Scientist: I want to learn what makes a nanobody better against Cas2, a CRISPR-associated endoribonuclease from an archaeon. The two chains come first.

Target, Cas2: MLTLVIYDITDDELRGRVAGFLKSKGLKRIQKSAFIGELADGDRASVEAGLRLLVRNSDRVNIQVFPLTPASYNRRSVIGVEYRYDDEGYLL

Starting nanobody: QVQLVESGGGLVQAGGSLRLSCAASGSILIISAVGWYRQAPGKQRELVAAIGSNGRTNYADSVKGRFTLSRDNAKNTVYLQMNSLKPEDTAVYYCNVRSGRSYWGQGTQVTVSS

Predicted starting complex, target first:
Amino acid sequence: MLTLVIYDITDDELRGRVAGFLKSKGLKRIQKSAFIGELADGDRASVEAGLRLLVRNSDRVNIQVFPLTPASYNRRSVIGVEYRYDDEGYLL
Amino acid sequence: QVQLVESGGGLVQAGGSLRLSCAASGSILIISAVGWYRQAPGKQRELVAAIGSNGRTNYADSVKGRFTLSRDNAKNTVYLQMNSLKPEDTAVYYCNVRSGRSYWGQGTQVTVSS
Repeated sequence: MLTLVIYDITDDELRGRVAGFLKSKGLKRIQKSAFIGELADGDRASVEAGLRLLVRNSDRVNIQVFPLTPASYNRRSVIGVEYRYDDEGYLL
Repeated sequence: QVQLVESGGGLVQAGGSLRLSCAASGSILIISAVGWYRQAPGKQRELVAAIGSNGRTNYADSVKGRFTLSRDNAKNTVYLQMNSLKPEDTAVYYCNVRSGRSYWGQGTQVTVSS
């Protein structure tokens, strides 16, 4: 299922670790603090557990995990400057 | 686990056309960049066309004007339309999907006879 993770994390180092963790789990960045990925239920549970461990010692953290349908993602509007995704590095 | 299946390869006369498909399990293609590679016998695999997650397409010089990538998100499928085929286009064609990770299909054979 498509999974959106958004977060607001005050500490820069912790924010970097969270982003690196999400990338390591196959999610790709779509905004500075937003990631999307195709995750099976077990993988989503693993991501949530890992996020809880990463942030266990911080009180300046908010992380939200949303299941999305393909239809809801396809109907999104993008306003403003397009954000580049991490794995767009095809070289021609 | 993401599964990719290429299809639409075959034998065609020079000047002919084929449409290759890359289908994926789940909904991965709607968020993904997709590349088409080909590998001729005795040669390294080469990138020939790519479509970004934003829909922007790019092509190798050897195929520009002849090959066209498109995406059908409703079918979770990417198409490579190959026109004006030449014997030099003979290869196994692979789709590659990038969405945080890199995924490959098993390939489809394209043979262009003179």

How does that starting design sit?

Colleague: Residues are counted straight along each chain, not by an antibody scheme. The binder's Tyr37, Leu47, Ala50 and Asn96 gather around the target's Tyr90, with Leu47 and Asn58 also reaching Leu92. In CDR1, Ile30 and Ile31 fill a greasy patch made by the target's Leu2, Pro70 and Tyr73. Polar contacts frame this: binder Ser53 hydrogen-bonds to target Glu88, Asn54 to Glu82, and the side chain of Arg98 to the backbone of Gly89. Binder Arg56 lies near target Arg84, a pairing of like charges. All of this is computed: the structures and the verdicts on binding come from a model's own confidence in the interface, and nothing here has been measured.

Scientist: The first round is Gly35Leu, at the end of CDR1, where the glycine's backbone hydrogen-bonds to target Tyr90. Do this variant and the starting design bind about equally?

Colleague: Yes, about equally by prediction, so the starting design remains the working design. Leu35 makes no lasting contact, and Tyr37 and Asn96 each lose one with Tyr90. In exchange, binder Arg98 packs against target Asp87 and Arg101 hydrogen-bonds to the backbone of Ser24. Those gains may offset the losses.

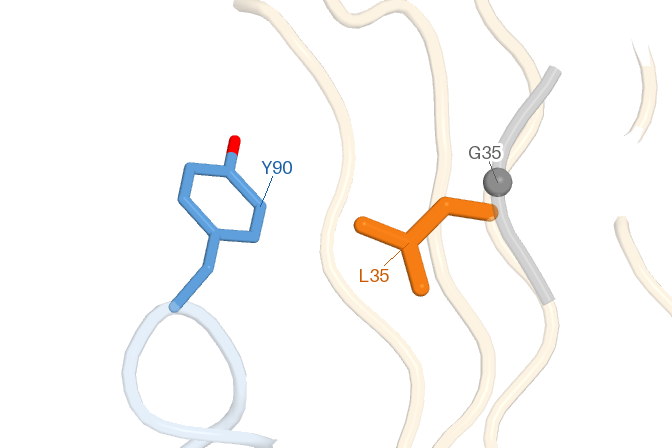
Gly35Leu beside target Tyr90, with the old side chain in gray, the new one in orange and the target's residue in blue. In every panel, a dashed line is a polar contact in that particular model; some don't hold up in repeat predictions, and the text doesn't count them.

Scientist: Next come two substitutions together, Asn58Phe in CDR2 and Arg98Tyr in CDR3. Asn58 rests on target Leu92, and Arg98 holds Gly89 and packs on Tyr90. Is the pair likely to strengthen binding?

Colleague: No, it is predicted to weaken it greatly, and the working design stays put. The model finds no reliable placement for the variant, so there are no new contacts to read. Tyrosine lacks arginine's positive charge, which may matter beside the acidic Asp86, Asp87 and Glu88, but the round can't divide the blame between the two changes.

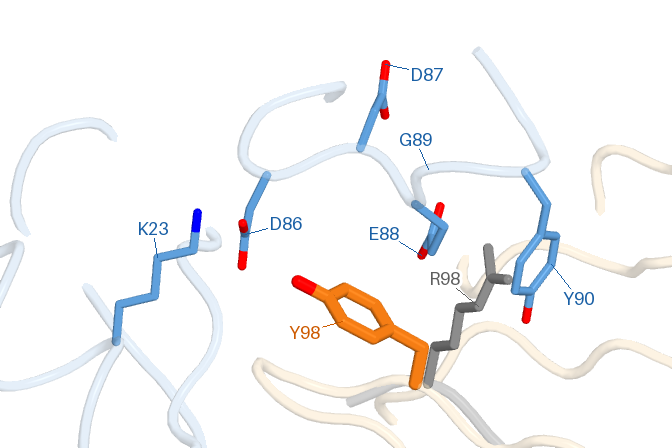
Arg98Tyr, with target residues Lys23, Asp86, Asp87, Glu88, Gly89 and Tyr90.

Scientist: Ile28Gln is a single change in CDR1, where the isoleucine only grazes target Glu38. Tell me plainly, does it help or harm?

Colleague: It harms, by prediction, and is not kept. Gln28 now packs against target Pro70, but over in CDR2, Asn54 loses both its hydrogen bond and its packing with Glu82. One likely reason is that a polar side chain gains little from resting on a proline, too little to repay that loss.

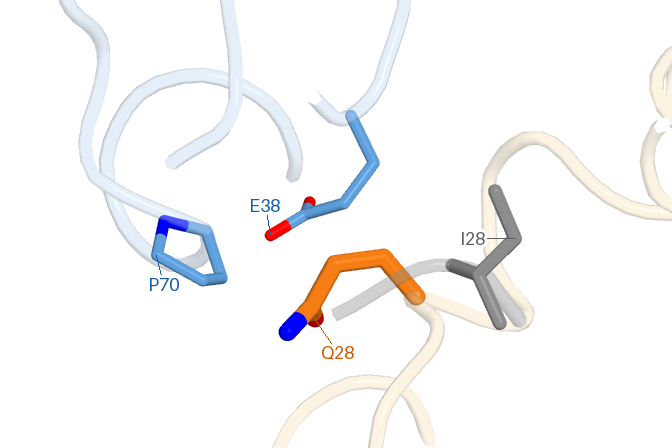
Ile28Gln, with target residues Glu38 and Pro70.

Scientist: Now Ser32Val, also in CDR1. The serine lies close to target Lys28 with very little contact. Does valine make the association less stable?

Colleague: Yes, the complex is predicted to be less stable, and the working design is unchanged. The variant has no dependable pose, so its contacts can't explain the drop. Valine can't hydrogen-bond through its side chain as serine can, which may suit a spot beside a charged lysine poorly.

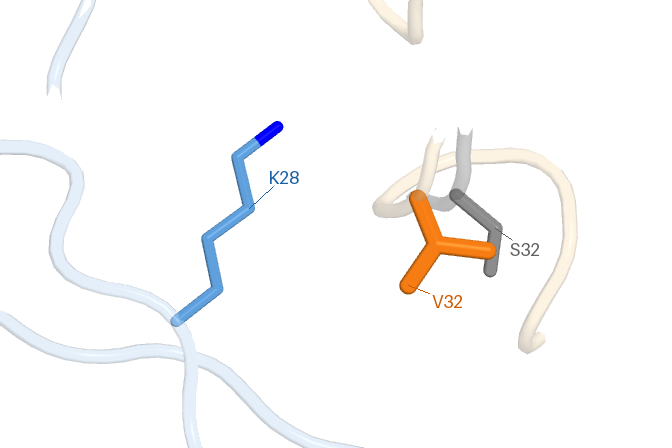
Ser32Val, with target residue Lys28.

Scientist: This round pairs Gly52Arg in CDR2, near target Glu88, with Arg101Lys in CDR3, near Lys25 and Gly26. Is binding impaired?

Colleague: No, it is preserved in the prediction, about level with the working design, which we keep. Arg52 hydrogen-bonds to the backbone of Glu88 and Tyr90, while Lys101 does the same to Ser24 and packs on Gly26. Asn54 gives up its packing on Glu82. More hydrogen bonds, then, but no predicted gain; the contacts don't say why.

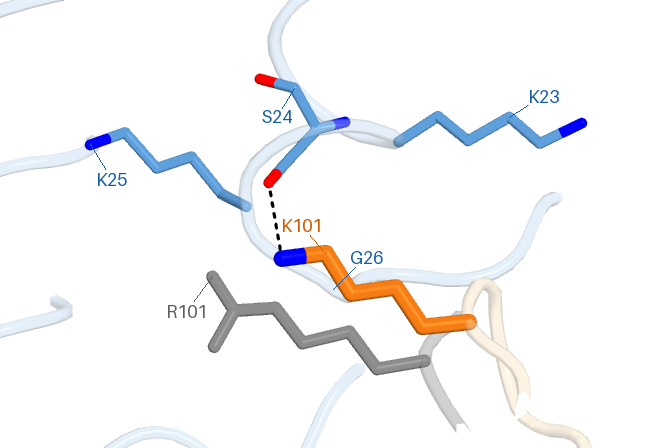
Arg101Lys, with target residues Lys23, Ser24, Lys25 and Gly26.

Scientist: Arg98 returns, this time alone, as Arg98Asn. Would you say the variant and the working design bind equally well?

Colleague: Roughly, yes; the model predicts no real difference, and the substitution isn't carried forward. Asn98 is shorter and uncharged, and it only brushes Glu88 and Tyr90, so the hydrogen bond to Gly89 is gone. Elsewhere, Ile30 picks up target Asn74 but drops Leu2, and Ser27 leaves Pro70. Arginine's contacts here seem dispensable, at least for this replacement.

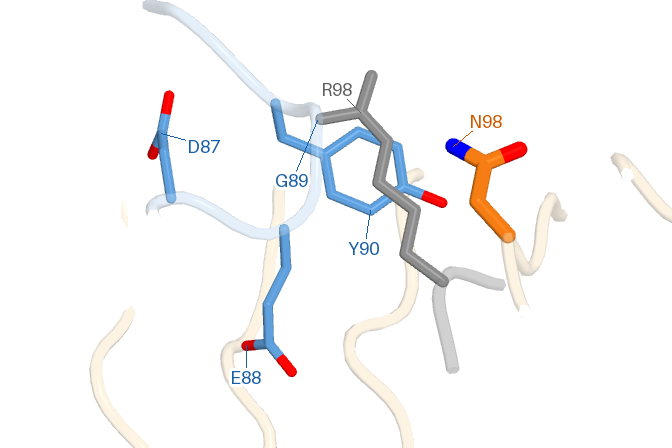
Arg98Asn, with target residues Asp87, Glu88, Gly89 and Tyr90.

Scientist: Next, Ile31Ser in CDR1 together with Arg98Pro in CDR3. Ile31 packs on target Leu2, Ile36, Gly37 and Tyr73, and its backbone hydrogen-bonds to Lys28. Is this likely to strengthen binding?

Colleague: Unlikely: the prediction is a large loss, and the working design stands. No trustworthy pose emerges. Serine is small and polar, so it would probably fill that greasy pocket badly. Proline also removes arginine's charge and its hydrogen-bonding side chain, and the two effects can't be separated here.

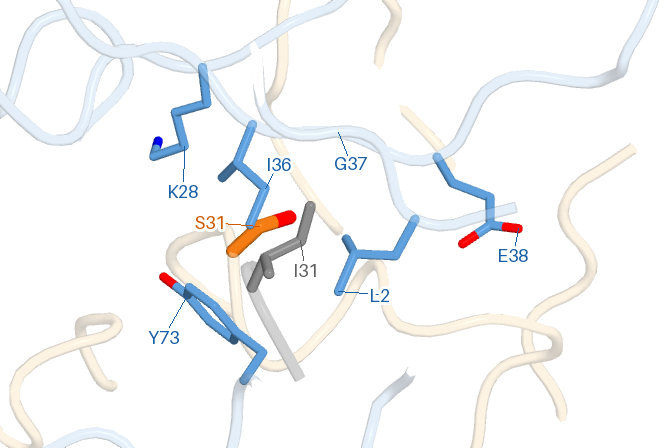
Ile31Ser, with target residues Leu2, Lys28, Ile36, Gly37, Glu38 and Tyr73.

Scientist: Gly35Arg and Ser53Ile come together now. Gly35 sits by target Tyr90, and Ser53 hydrogen-bonds to Glu88. Help or harm?

Colleague: Harm, and a great deal of it, as predicted; neither change is kept. Again the model offers no reliable pose. Arginine puts a long, charged side chain where there was none, and isoleucine can't replace serine's hydrogen bond to Glu88. Either could be costly, and the round doesn't tell us which is.

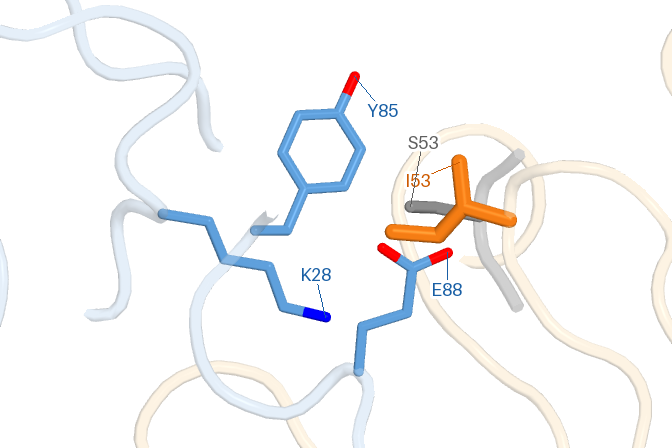
Ser53Ile, with target residues Lys28, Tyr85 and Glu88.

Scientist: Then Ser32Tyr in CDR1 with Gly100Ser in CDR3. Both positions lie near target Lys28 and make only light contact. Does the pair make the complex less stable?

Colleague: No, the predicted stability is about the same, so the working design carries on. Tyr32 packs on Lys28 and hydrogen-bonds to the backbone of Gly26, whereas Ser100 merely skims the stretch from Lys23 to Gly26. Ile30 loses Leu2. The new polar contacts may be balanced by that lost greasy one.

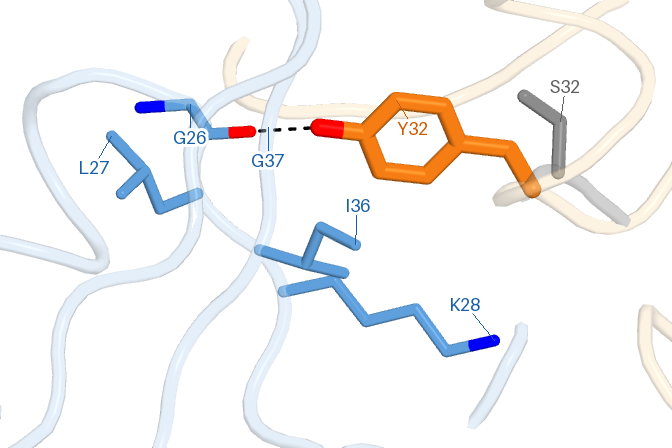
Ser32Tyr, with target residues Gly26, Leu27, Lys28, Ile36 and Gly37.

Scientist: Gly26Asn is at the start of CDR1, where the glycine just reaches target Glu38. Is binding impaired?

Colleague: Not at all; it is predicted to improve, and Gly26Asn joins the working design. Asn26 packs against Glu38, where glycine had no side chain to offer. A polar side chain probably suits an acidic neighbor, and this was the only change made.

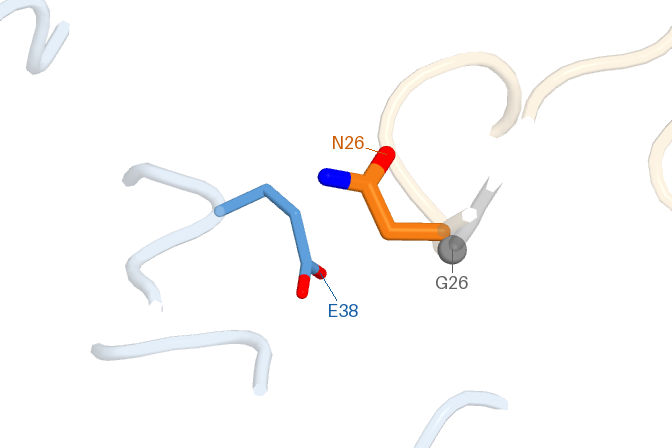
Gly26Asn, with target residue Glu38.

Scientist: With Asn26 in place, Gly35Met revisits the position beside target Tyr90. Is the variant about equal to the working design?

Colleague: No, it is predicted to bind far worse, and Gly35 stays. Met35 does pack on Tyr90, but the backbone hydrogen bonds from positions 35 and 96 disappear, and Tyr37 and Leu47 lose their packing on the same tyrosine. The side chain's bulk may disturb that cluster. Yet Gly35Leu, tried before Asn26 was present, came out level, and the contacts don't fully explain the difference.

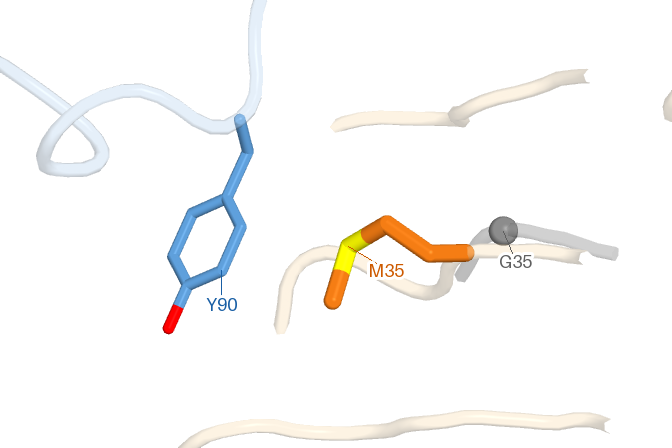
Gly35Met, with target residue Tyr90.

Scientist: Gly100Glu, in CDR3, faces the target's Ser24, Lys25 and Gly26. Is it likely to strengthen binding?

Colleague: Yes, the prediction is better binding, and Gly100Glu is carried forward alongside Asn26. The contacts are modest: Glu100 only touches those three residues, and Asn54 loses its hydrogen bond to Glu82. The likeliest reason is charge, a negative side chain placed near the positive Lys25.

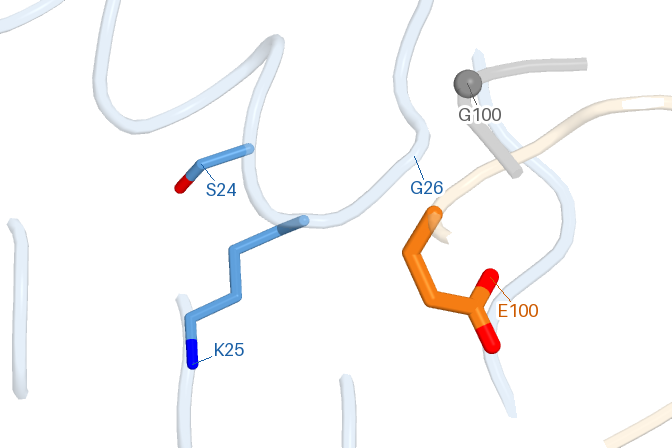
Gly100Glu, with the old binder laid onto the new pose and target residues Ser24, Lys25 and Gly26.

Scientist: Ile28Arg and Gly52His form the next pair. Ile28 is near target Glu38 and Gly52 near Glu88, both touching lightly. Does this help or harm?

Colleague: It harms binding badly, according to the model, and the working design is untouched. There is no settled pose to examine. Opposite charges might have been expected to make Arg28 welcome near Glu38, so simple charge matching doesn't account for the result, and the two changes can't be told apart.

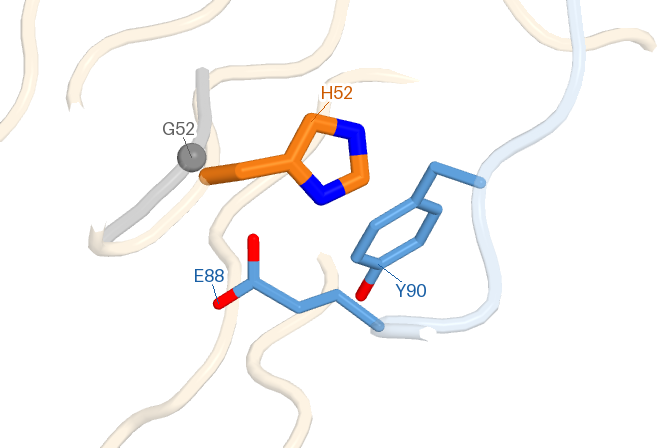
Gly52His, with the variant laid onto the earlier design's pose and target residues Glu88 and Tyr90.

Scientist: Ser27Ala trims a small CDR1 side chain that now packs on target Leu2. Does the association become less stable?

Colleague: No, it is predicted to hold about as well, and Ser27 remains. Ala27 keeps Leu2 and adds Pro70. Serine's hydroxyl had no hydrogen bond to the target to lose, which probably explains why so little changes.

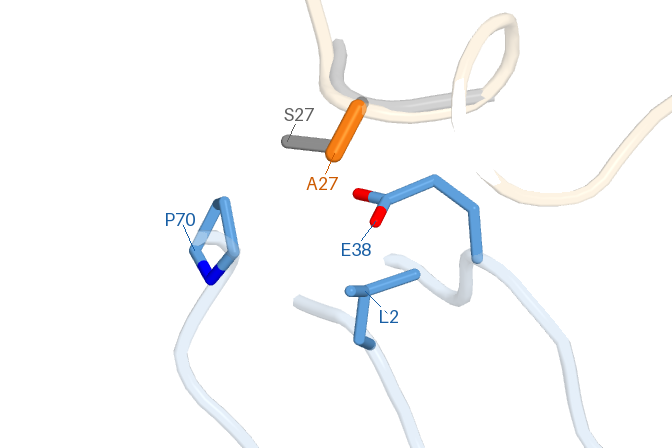
Ser27Ala, with target residues Leu2, Glu38 and Pro70.

Scientist: Gly52Ala tests the CDR2 position alone, with the smallest possible side chain near target Glu88. Is binding impaired?

Colleague: No, it is preserved by prediction, with no gain to carry forward. Alanine grazes Glu88 just as glycine did. One added methyl group is probably too small to matter here.

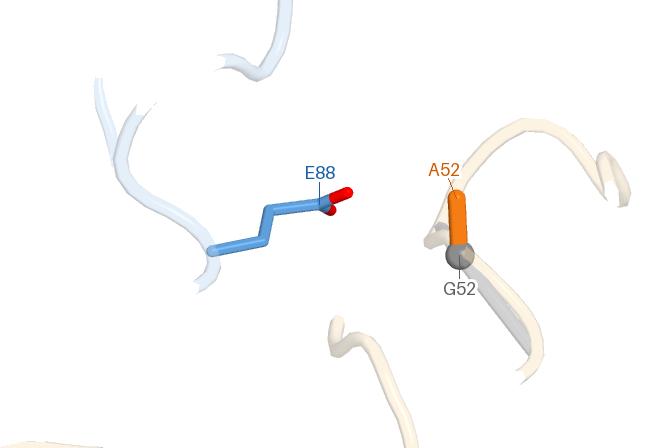
Gly52Ala, with target residue Glu88.

Scientist: Now Ser53Ala in CDR2 with Arg98Lys in CDR3. In the working design, Ser53 hydrogen-bonds to target Lys28 and Glu88 and packs on Tyr85, while Arg98 still holds Gly89 and Tyr90. Do the variant and the working design bind equally?

Colleague: No, the variant is predicted to bind better, and both substitutions are kept. Ala53 gives up Ser53's contacts and barely meets Asp87. Lys98 keeps the hydrogen bond to Gly89's backbone and the packing on Tyr90, and its own backbone gains Lys28. Asn54 regains its hydrogen bond to Glu82, though Ile31 and Ser99 each lose one. Keeping a positive charge at 98 probably helps, but the pair shares the credit.

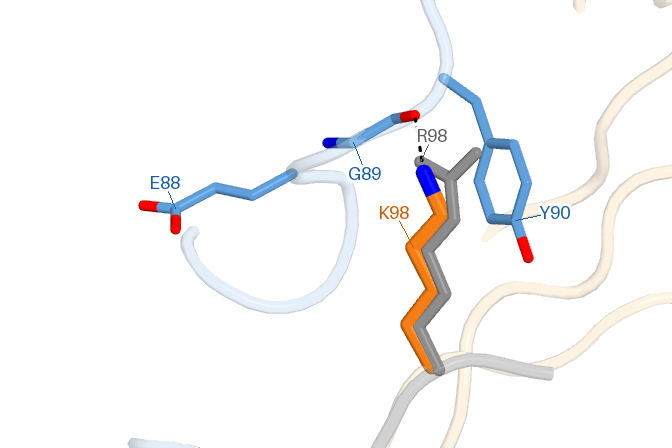
Arg98Lys, with target residues Glu88, Gly89 and Tyr90.

Scientist: Which design stands best overall, then?

Colleague: This last one, carrying Gly26Asn, Ser53Ala, Arg98Lys and Gly100Glu. It is predicted to bind far better than the start, though the model is only moderately confident in its interface.

Best design: QVQLVESGGGLVQAGGSLRLSCAASNSILIISAVGWYRQAPGKQRELVAAIGANGRTNYADSVKGRFTLSRDNAKNTVYLQMNSLKPEDTAVYYCNVKSERSYWGQGTQVTVSS

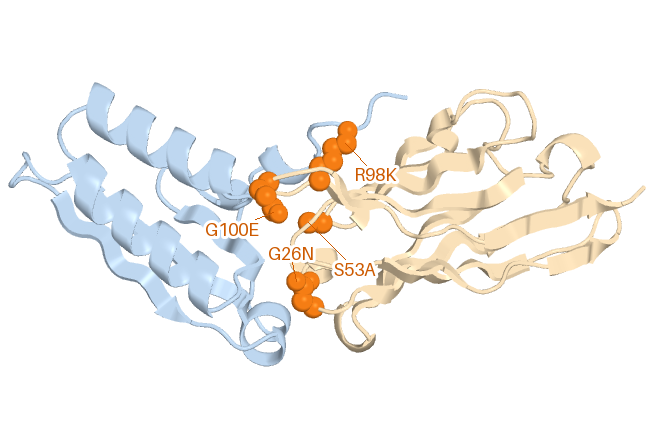
The whole final complex, with the target in pale blue, the binder in pale orange and the side chains that differ from the start as orange spheres.

Scientist: So what does this target want from a binder?

Colleague: The predictions favor keeping a cluster around target Tyr90: Tyr37, Leu47, Ala50 and Asn96, with a compact residue at 35. Glycine is the safest there, since methionine fared far worse alone and arginine did so in a pair, though leucine was tolerated. They also favor greasy side chains at 30 and 31 against Leu2, Pro70 and Tyr73; the one polar swap at 31 failed, but in company.

Around that core, polarity and charge seem to matter. Asparagine at 26 suits Glu38, and glutamate at 100 suits the patch near Lys25. At 98, lysine works alongside Ala53, asparagine is neutral, and tyrosine and proline appear only in failed pairs. Position 53 can apparently lose its hydrogen bonds, at least with Lys98 present, while isoleucine there remains doubtful. Position 28 is best left as isoleucine: glutamine weakened predicted binding, and arginine was in a pair that did far worse. Valine at 32 is also best avoided.

The broader lesson is that counting contacts isn't enough. Some variants gained hydrogen bonds without any predicted benefit, and Glu100 helped with only light ones.